Substitutions in a minibinder against ribosomal protein uL18

The target was large ribosomal subunit protein uL18 from Spirochaetota.

Target sequence: MDKKKEKLFRRKSKIRSKISGSAEKPRLTVYKSQRYIYAQIINDQDGKTICSAYTGELVSADEKKNTKSFKNIDYAVKLGKLIADKALKNNIQNIVFDRNGKIYHGRIKSLAEAARQNGLKF

Starting binder sequence: DDEDEEEELEDLFEIFKQNFRDHKRRGFSKETIIESFKKEHAGILAANPNSREFERELERFVEEQ

Co-folded model of the target and the binder:
Amino acid sequence: MDKKKEKLFRRKSKIRSKISGSAEKPRLTVYKSQRYIYAQIINDQDGKTICSAYTGELVSADEKKNTKSFKNIDYAVKLGKLIADKALKNNIQNIVFDRNGKIYHGRIKSLAEAARQNGLKF
Amino acid sequence: DDEDEEEELEDLFEIFKQNFRDHKRRGFSKETIIESFKKEHAGILAANPNSREFERELERFVEEQ
Repeated sequence: MDKKKEKLFRRKSKIRSKISGSAEKPRLTVYKSQRYIYAQIINDQDGKTICSAYTGELVSADEKKNTKSFKNIDYAVKLGKLIADKALKNNIQNIVFDRNGKIYHGRIKSLAEAARQNGLKF
Repeated sequence: DDEDEEEELEDLFEIFKQNFRDHKRRGFSKETIIESFKKEHAGILAANPNSREFERELERFVEEQ
């Protein structure tokens, strides 16, 4: 367990070191957990997260109790729109998309396309 | 119920570790990384009863690095 987690971490770190965001073109990264999808827009030059969102923001407390997960394609689309809105409020239109080692497919693709449709350029 | 709230904090801890490692390599201060992270996730942290312990765990992780 511990060695597998450590090896995966080192591999992910190497990949991320090739993708870097700036203040002018920050990095949009996606993290998928068992229940949620998370998006962050990060200025790697300053070591700061500019804005973030996750699919839990799209639902009420009651819905959280009654549903197992919030990470299907519909939620990915809504999250893409939400993170794009937050980015635009921070005067960010240009980003570098970071797949976080995942394949550009399914939910990751749906999130990215929705963000692009909602005003982000990448 | 309580498991849902723990899962959100576990997710945030994994996200923090990735961000910290990326930015530590670039020489950014521990305080800047922690402050930015707490600010951006304030909503999840405010809604979770275990947030003080979580923040202590962030500090411990940073000190061990």

All structures and binding effects described here come from prediction, and none was measured.

Mutant 1. D4L with T32R scored above the starting design. In the binder's first helix, Asp4 had formed a salt bridge with target Arg35. Leu4 gave this up but lay against Arg35, Lys64 and Lys65, whose long aliphatic stems can offer a nonpolar surface. In the second helix, Thr32 had only grazed target Asp46 and Gly47, and Arg32 found no lasting partner. The contacts suggested Leu4 as the likelier contributor, though neither substitution was tried alone. Both were carried forward, making this mutant the reference, the best design so far.

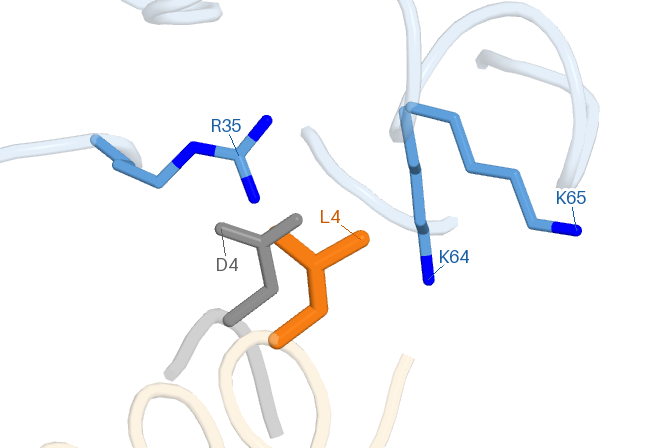
D4L beside target Arg35, Lys64 and Lys65, with the old side chain in gray, the new one in orange and target residues in blue. Throughout, dashed lines are the polar contacts of just the one model drawn; the text follows the consensus of the predictions, so the two can differ.

Mutant 2. L4A with H23Q was computed to be unfavorable. Ala4 hardly reached target Arg35 and no longer met Lys64 or Lys65. Farther along the first helix, Gln23 kept the hydrogen bond that His23 had made to target Asp44 and stayed against Gly47, with less packing at Asp44. Shortening the leucine was a plausible cause, but the pair did not separate the effects. The reference was unchanged.

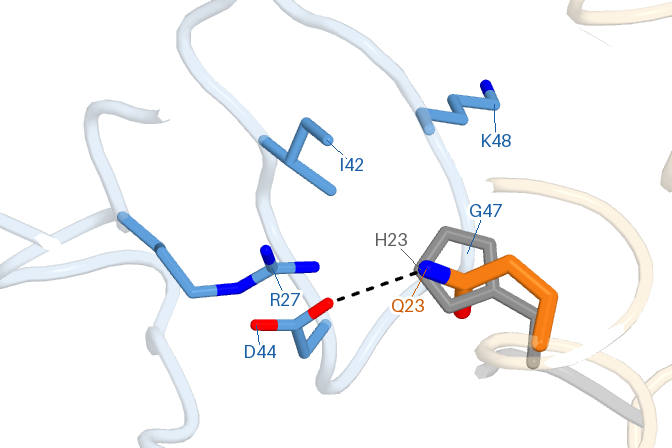
H23Q with target Arg27, Ile42, Asp44, Gly47 and Lys48.

Mutant 3. S36N with I44R, both in the second helix, scored far above the reference. Ser36 had hydrogen-bonded to the backbone of target Thr49, whereas Asn36 bonded to that of Gly47, and binder Glu40 picked up the Thr49 backbone. Ile44 had lacked a consistent partner in the reference, while Arg44 reached target Glu57 to form a salt bridge. Binder Phe28 also regained contact with target Asp44. The added polar pairing may have secured the second helix. Both substitutions entered the reference.

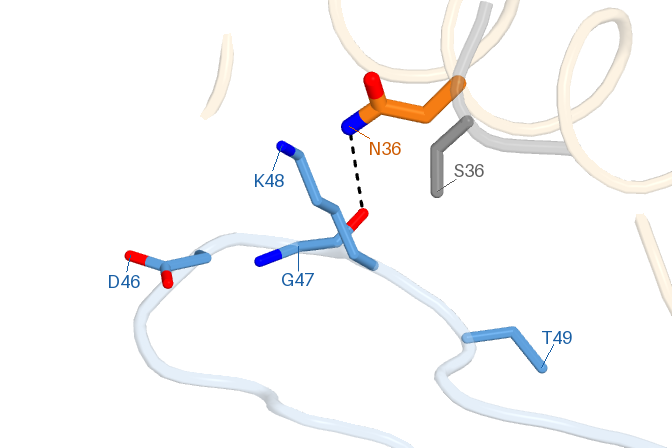
S36N with target Asp46, Gly47, Lys48 and Thr49.

Mutant 4. R52G was predicted to be harmless, scoring about level with the reference. Neither arginine nor glycine at this position in the third helix engaged the target, consistent with a side chain that mattered little to the interface. The reference kept Arg52.

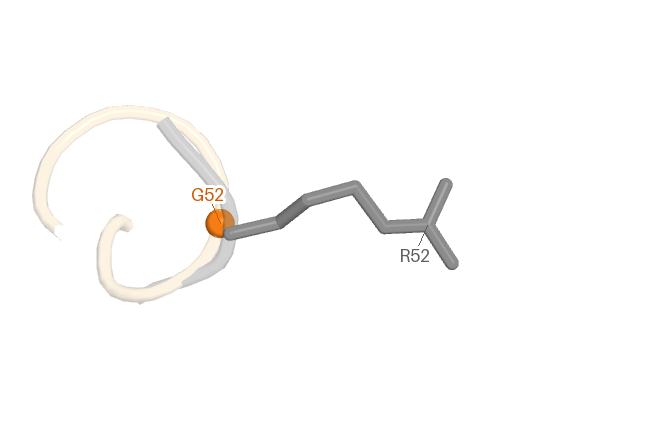
R52G, with no target residue near enough to be drawn.

Mutant 5. D11N scored below the reference. In the first helix, Asp11 had rested against target Ser33 and Tyr38 and hydrogen-bonded to both, and Asn11 did the same. Elsewhere, binder Phe28 lost touch with target Asp44. The local contacts did not explain the drop. One possibility was that a charged carboxylate accepts stronger hydrogen bonds than a neutral amide and better complements this basic target. Asp11 was retained.

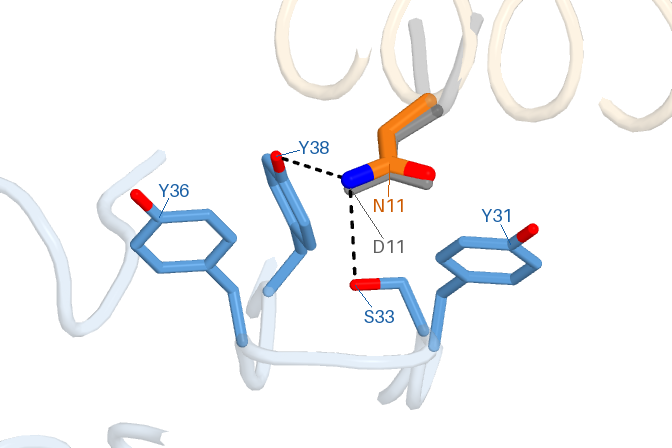
D11N with target Tyr31, Ser33, Tyr36 and Tyr38.

Mutant 6. E7W with F28R was predicted to be very harmful. Phe28, in the loop between the binder's first two helices, had covered the target loop from Asp44 to Gly47. Arg28 met only Asp46 and the Gln45 backbone, to which it hydrogen-bonded. In the first helix, Glu7 had touched target Arg35, but Trp7 lay against Tyr38, Ser52 and Tyr54. Its neighbor Glu8 lost its hydrogen bond and packing with target Tyr54 and its salt bridge with Lys64, although binder Glu6 gained a backbone hydrogen bond to Tyr54. The bulky indole may have displaced Glu8, and the reduced loop coverage could also have counted. Neither substitution was kept.

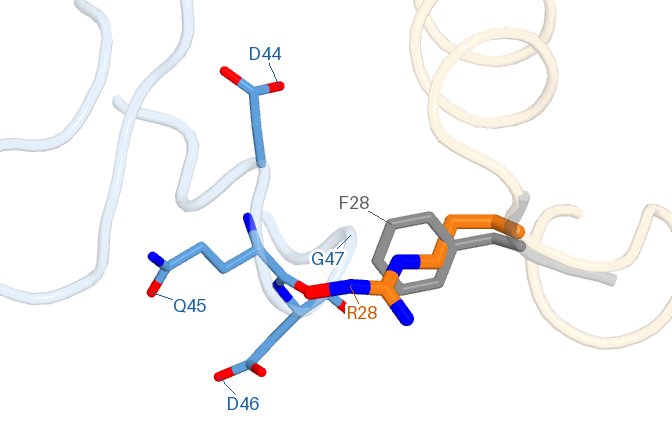
F28R with target Asp44, Gln45, Asp46 and Gly47.

Mutant 7. E14I with F28Y scored far below the reference. Ile14, in the first helix, touched target Tyr31 as Glu14 had. Tyr28 stayed against target Gln45, Asp46 and Gly47 and added backbone hydrogen bonds to Asp44, Gln45 and Asp46. However, binder Arg26 lost its hydrogen bond to the backbone of target Ile19, and binder Arg44 came near the like-charged target Lys86. These shifts did not clearly account for so large a loss, and the extra hydrogen bonds did not prevent it. The reference stood.

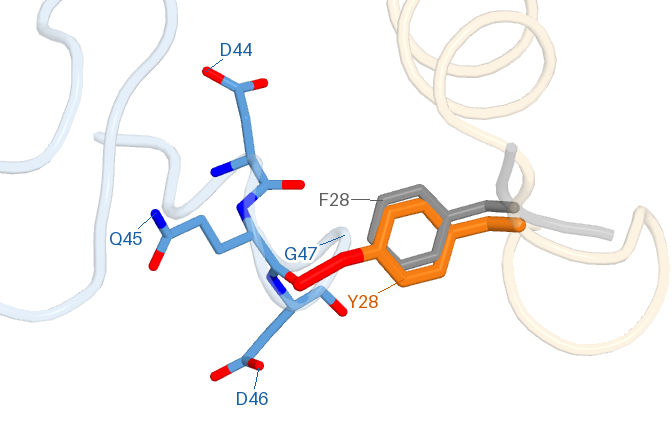
F28Y with target Asp44, Gln45, Asp46 and Gly47.

Mutant 8. F16E was computed to be strongly unfavorable. Position 16, in the first helix, had no persistent contact with the target before or after. The only contact changes were gains, with binder Leu12 reaching target Tyr38 and binder Asn36 bonding to the Asp46 backbone. Phe16 probably belonged to the binder's hydrophobic core, where a buried charge would disturb the helices that present the interface. It was retained.

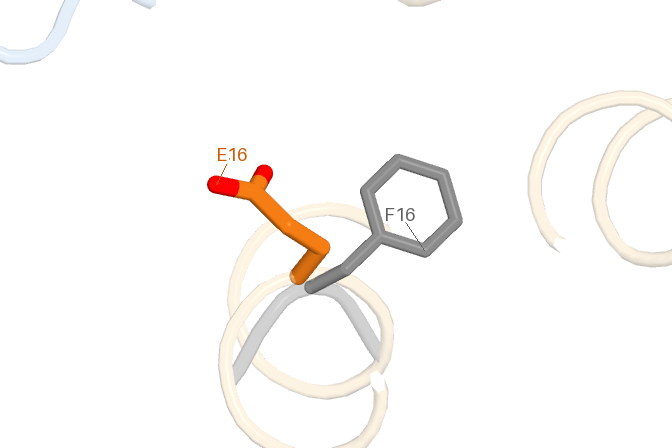
F16E, with no target residue within drawing range.

Mutant 9. E6R with N19I, both in the first helix, was predicted to be helpful. Position 6 stayed clear of the target with either residue. Asn19 had hydrogen-bonded to target Gln40, whereas Ile19 settled against Tyr31, an aromatic ring well suited to a nonpolar partner. The binder also shifted on the target. Its Glu8 left Tyr54 and Lys64 for a salt bridge with Arg35 and a hydrogen bond to Tyr36, and its Leu4 made contact with Lys64. The gain could have come from the new packing or the broader rearrangement. Both substitutions were carried forward.

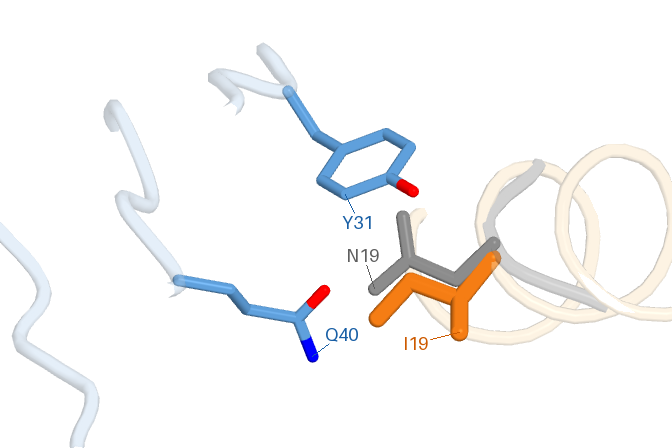
N19I with target Tyr31 and Gln40, the old binder overlaid on the new pose.

Mutant 10. Q18I with E40K scored about the same as the reference. In the first helix, Ile18 preserved the contact of Gln18 with target Tyr31 but lost the hydrogen bond to the Lys32 backbone. In the second, Glu40 had bonded to target Gln40 and Ser52, while Lys40 turned to the backbone of Thr49 and Ile50. Binder His23 gained a hydrogen bond to Tyr31, and the salt bridges from binder Asp22 to target Arg27 and from binder Arg26 to target Asp44 disappeared. Gains and losses may have canceled. The mutant was not adopted.

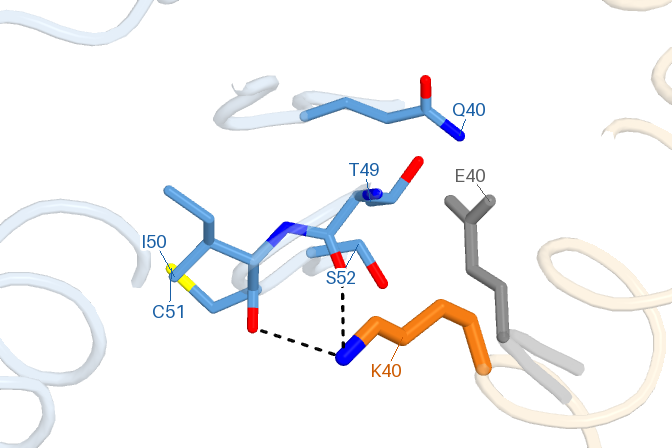
E40K with target Gln40, Thr49, Ile50, Cys51 and Ser52.

Mutant 11. E14H with N36Q was computed to be neutral. Glu14 had touched target Ser33 and hydrogen-bonded to the Gln34 backbone, but His14 only brushed this loop. The longer Gln36 moved its backbone hydrogen bond from target Gly47 to Thr49 and lay against that residue. Binder Asp11 lost its bond to target Tyr38, and binder Arg32 left Gly47. The target backbone here seemed able to accommodate either amide at position 36. The reference was unchanged.

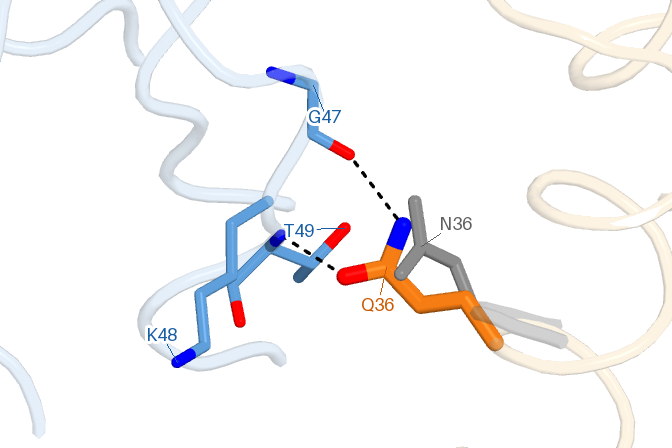
N36Q with target Gly47, Lys48 and Thr49.

Mutant 12. I15Q with E40D scored below the reference. Ile15, midway along the first helix, had been nestled among target Tyr31, Lys32, Ser33 and Tyr38, and the polar Gln15 kept only Tyr38. Asp40, a methylene shorter than glutamate, bonded to target Thr49 but no longer to Gln40 or Ser52. Poorer packing between the tyrosines, shorter reach, or both could have explained the result. Neither substitution was kept.

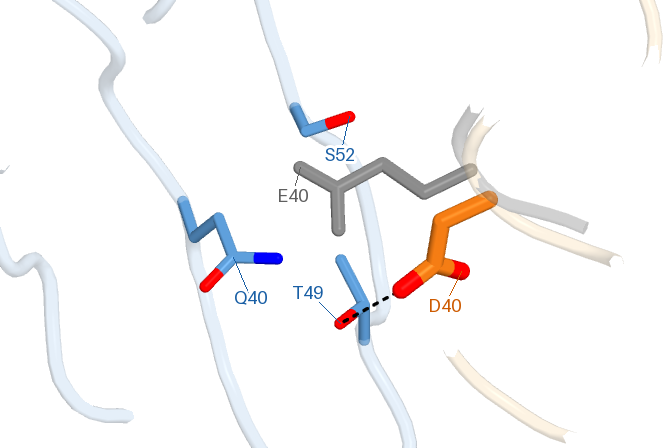
E40D with target Gln40, Thr49 and Ser52.

Mutant 13. H23Q, this time alone, was computed to be favorable. In the shifted pose, His23 had only skimmed target Tyr31, Gln40 and Ile42, and Gln23 was similarly loose near Arg27, Ile42, Asp44 and Gly47. Any benefit was probably indirect: binder Glu8 recovered its salt bridge with target Lys64, binder Leu12 met Tyr38, and binder Arg26 leaned on Asp44. Meanwhile, binder Asp11, Phe28 and Arg32 lost contacts with target Tyr38, Asp44 and Gly47, respectively. The result cast suspicion on L4A in mutant 2, although the background differed. Gln23 joined the reference.

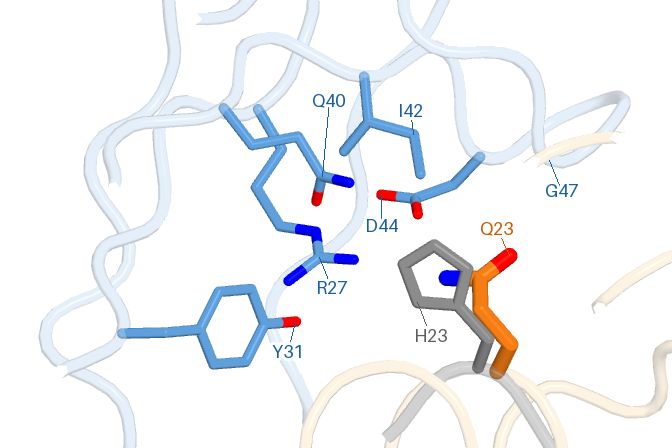
H23Q with target Arg27, Tyr31, Gln40, Ile42, Asp44 and Gly47.

Mutant 14. E8F with Q18R was predicted to be highly harmful. Glu8 had formed salt bridges with target Arg35 and Lys64 and a hydrogen bond to Tyr36. Phe8 lay against Tyr36 and Tyr54 but could supply none of those polar interactions. Arg18 reproduced the contacts of Gln18 with target Tyr31 and the Lys32 backbone. Among other shifts, binder Glu14 and Glu40 lost their bonds to target Gln34 and Gln40, respectively. The contacts pointed mainly to position 8, though added positive charge at 18 may have contributed. The reference stood.

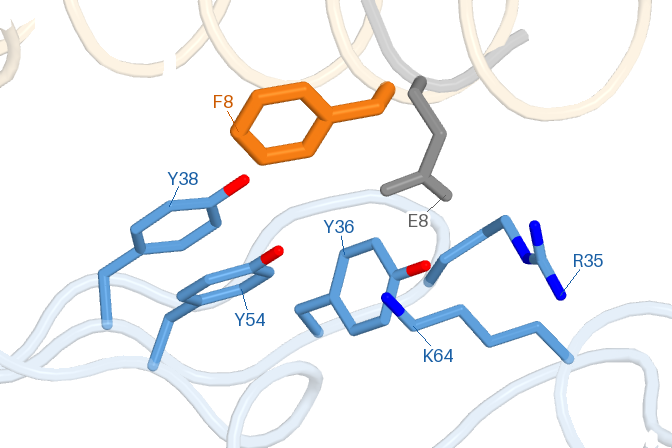
E8F with target Arg35, Tyr36, Tyr38, Tyr54 and Lys64.

Mutant 15. E8L scored below the reference. Leu8 touched only target Tyr54, giving up the glutamate's interactions with Arg35, Lys64 and Tyr36. Binder Ile19 and His41 gained contacts with target Tyr38, while binder Leu12 left it and binder Glu40 left target Gln40. This single substitution supported the inference that the basic residues around position 8 favored an acid over a hydrophobic group. Glu8 was retained.

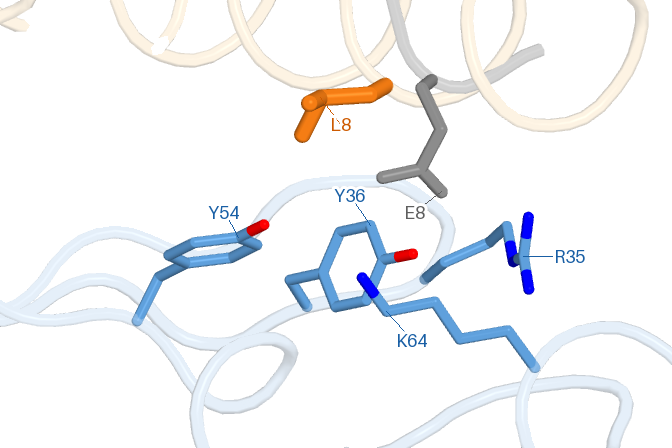
E8L with target Arg35, Tyr36, Tyr54 and Lys64.

Mutant 16. D11N with L12V was computed to be unfavorable. Asn11 preserved the aspartate's hydrogen bonds to target Ser33 and the backbone of Gln34 and Arg35. The smaller Val12 lost the contact that Leu12 had made with target Tyr38, and binder Glu40 lost its bonds to target Gln40 and Thr49. As in mutant 5, removing the charge may have hurt even with the bonds intact, so the cost of Val12 remained uncertain. Neither substitution was adopted.

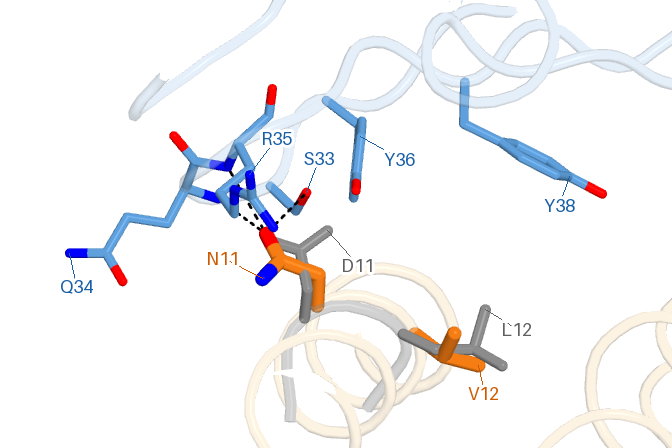
D11N and L12V with target Ser33, Gln34, Arg35, Tyr36 and Tyr38.

The best design overall was mutant 13, carrying D4L, E6R, N19I, H23Q, T32R, S36N and I44R. It scored far above the starting design, and its interface was predicted with confidence.

Final binder sequence: DDELEREELEDLFEIFKQIFRDQKRRGFSKERIIENFKKEHAGRLAANPNSREFERELERFVEEQ

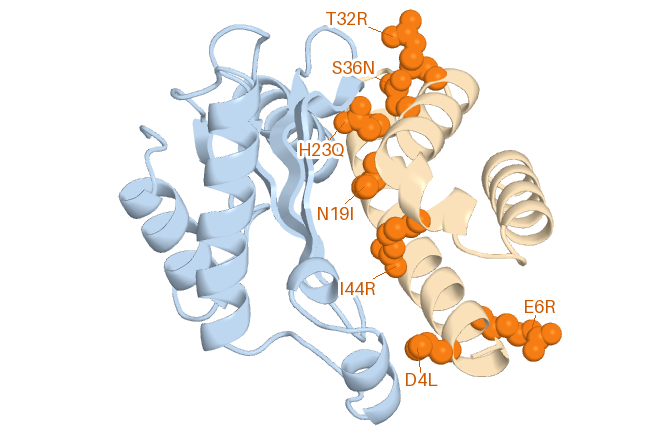
The final complex, with the target in pale blue, the binder in pale orange and side chains that differ from the start as orange spheres.

The predictions favored a first helix that brought acidic side chains to the target's basic and polar residues. Glu8 paired with target Arg35, Lys64 and Tyr36, and Asp11 with the loop from Ser33 to Arg35; each had support from a single substitution. Nonpolar side chains filled out this helix, with Leu4 against target Lys64 and Leu12, Ile15 and Ile19 over the Tyr31 and Tyr38 surface, although these were varied only in pairs. Glutamine was preferred to histidine at position 23 in the final pose. Nearby, binder Asp22 paired with target Arg27, binder Arg26 with Asp44 and Asp98, and binder Phe28 covered Asp46 and Gly47.

On the second helix, the predictions favored polar side chains with enough reach. Binder Asn36 bonded to the target Gly47 backbone, and binder Glu40 to target Gln40, Thr49 and Ser52. Binder Arg44 ended up hydrogen-bonded to target Tyr38 and Tyr54, in place of its earlier partner Glu57. Glutamine at 36 and lysine at 40 were tolerated within their pairs.

The clearest things to avoid, according to the predictions, were a hydrophobic residue at binder position 8, a neutral amide at 11, and an acid in place of the probably buried Phe16. Paired mutants also counseled caution about shrinking Leu4, Leu12 or Glu40, making Ile15 polar, putting a bulky residue at 7, or replacing Phe28.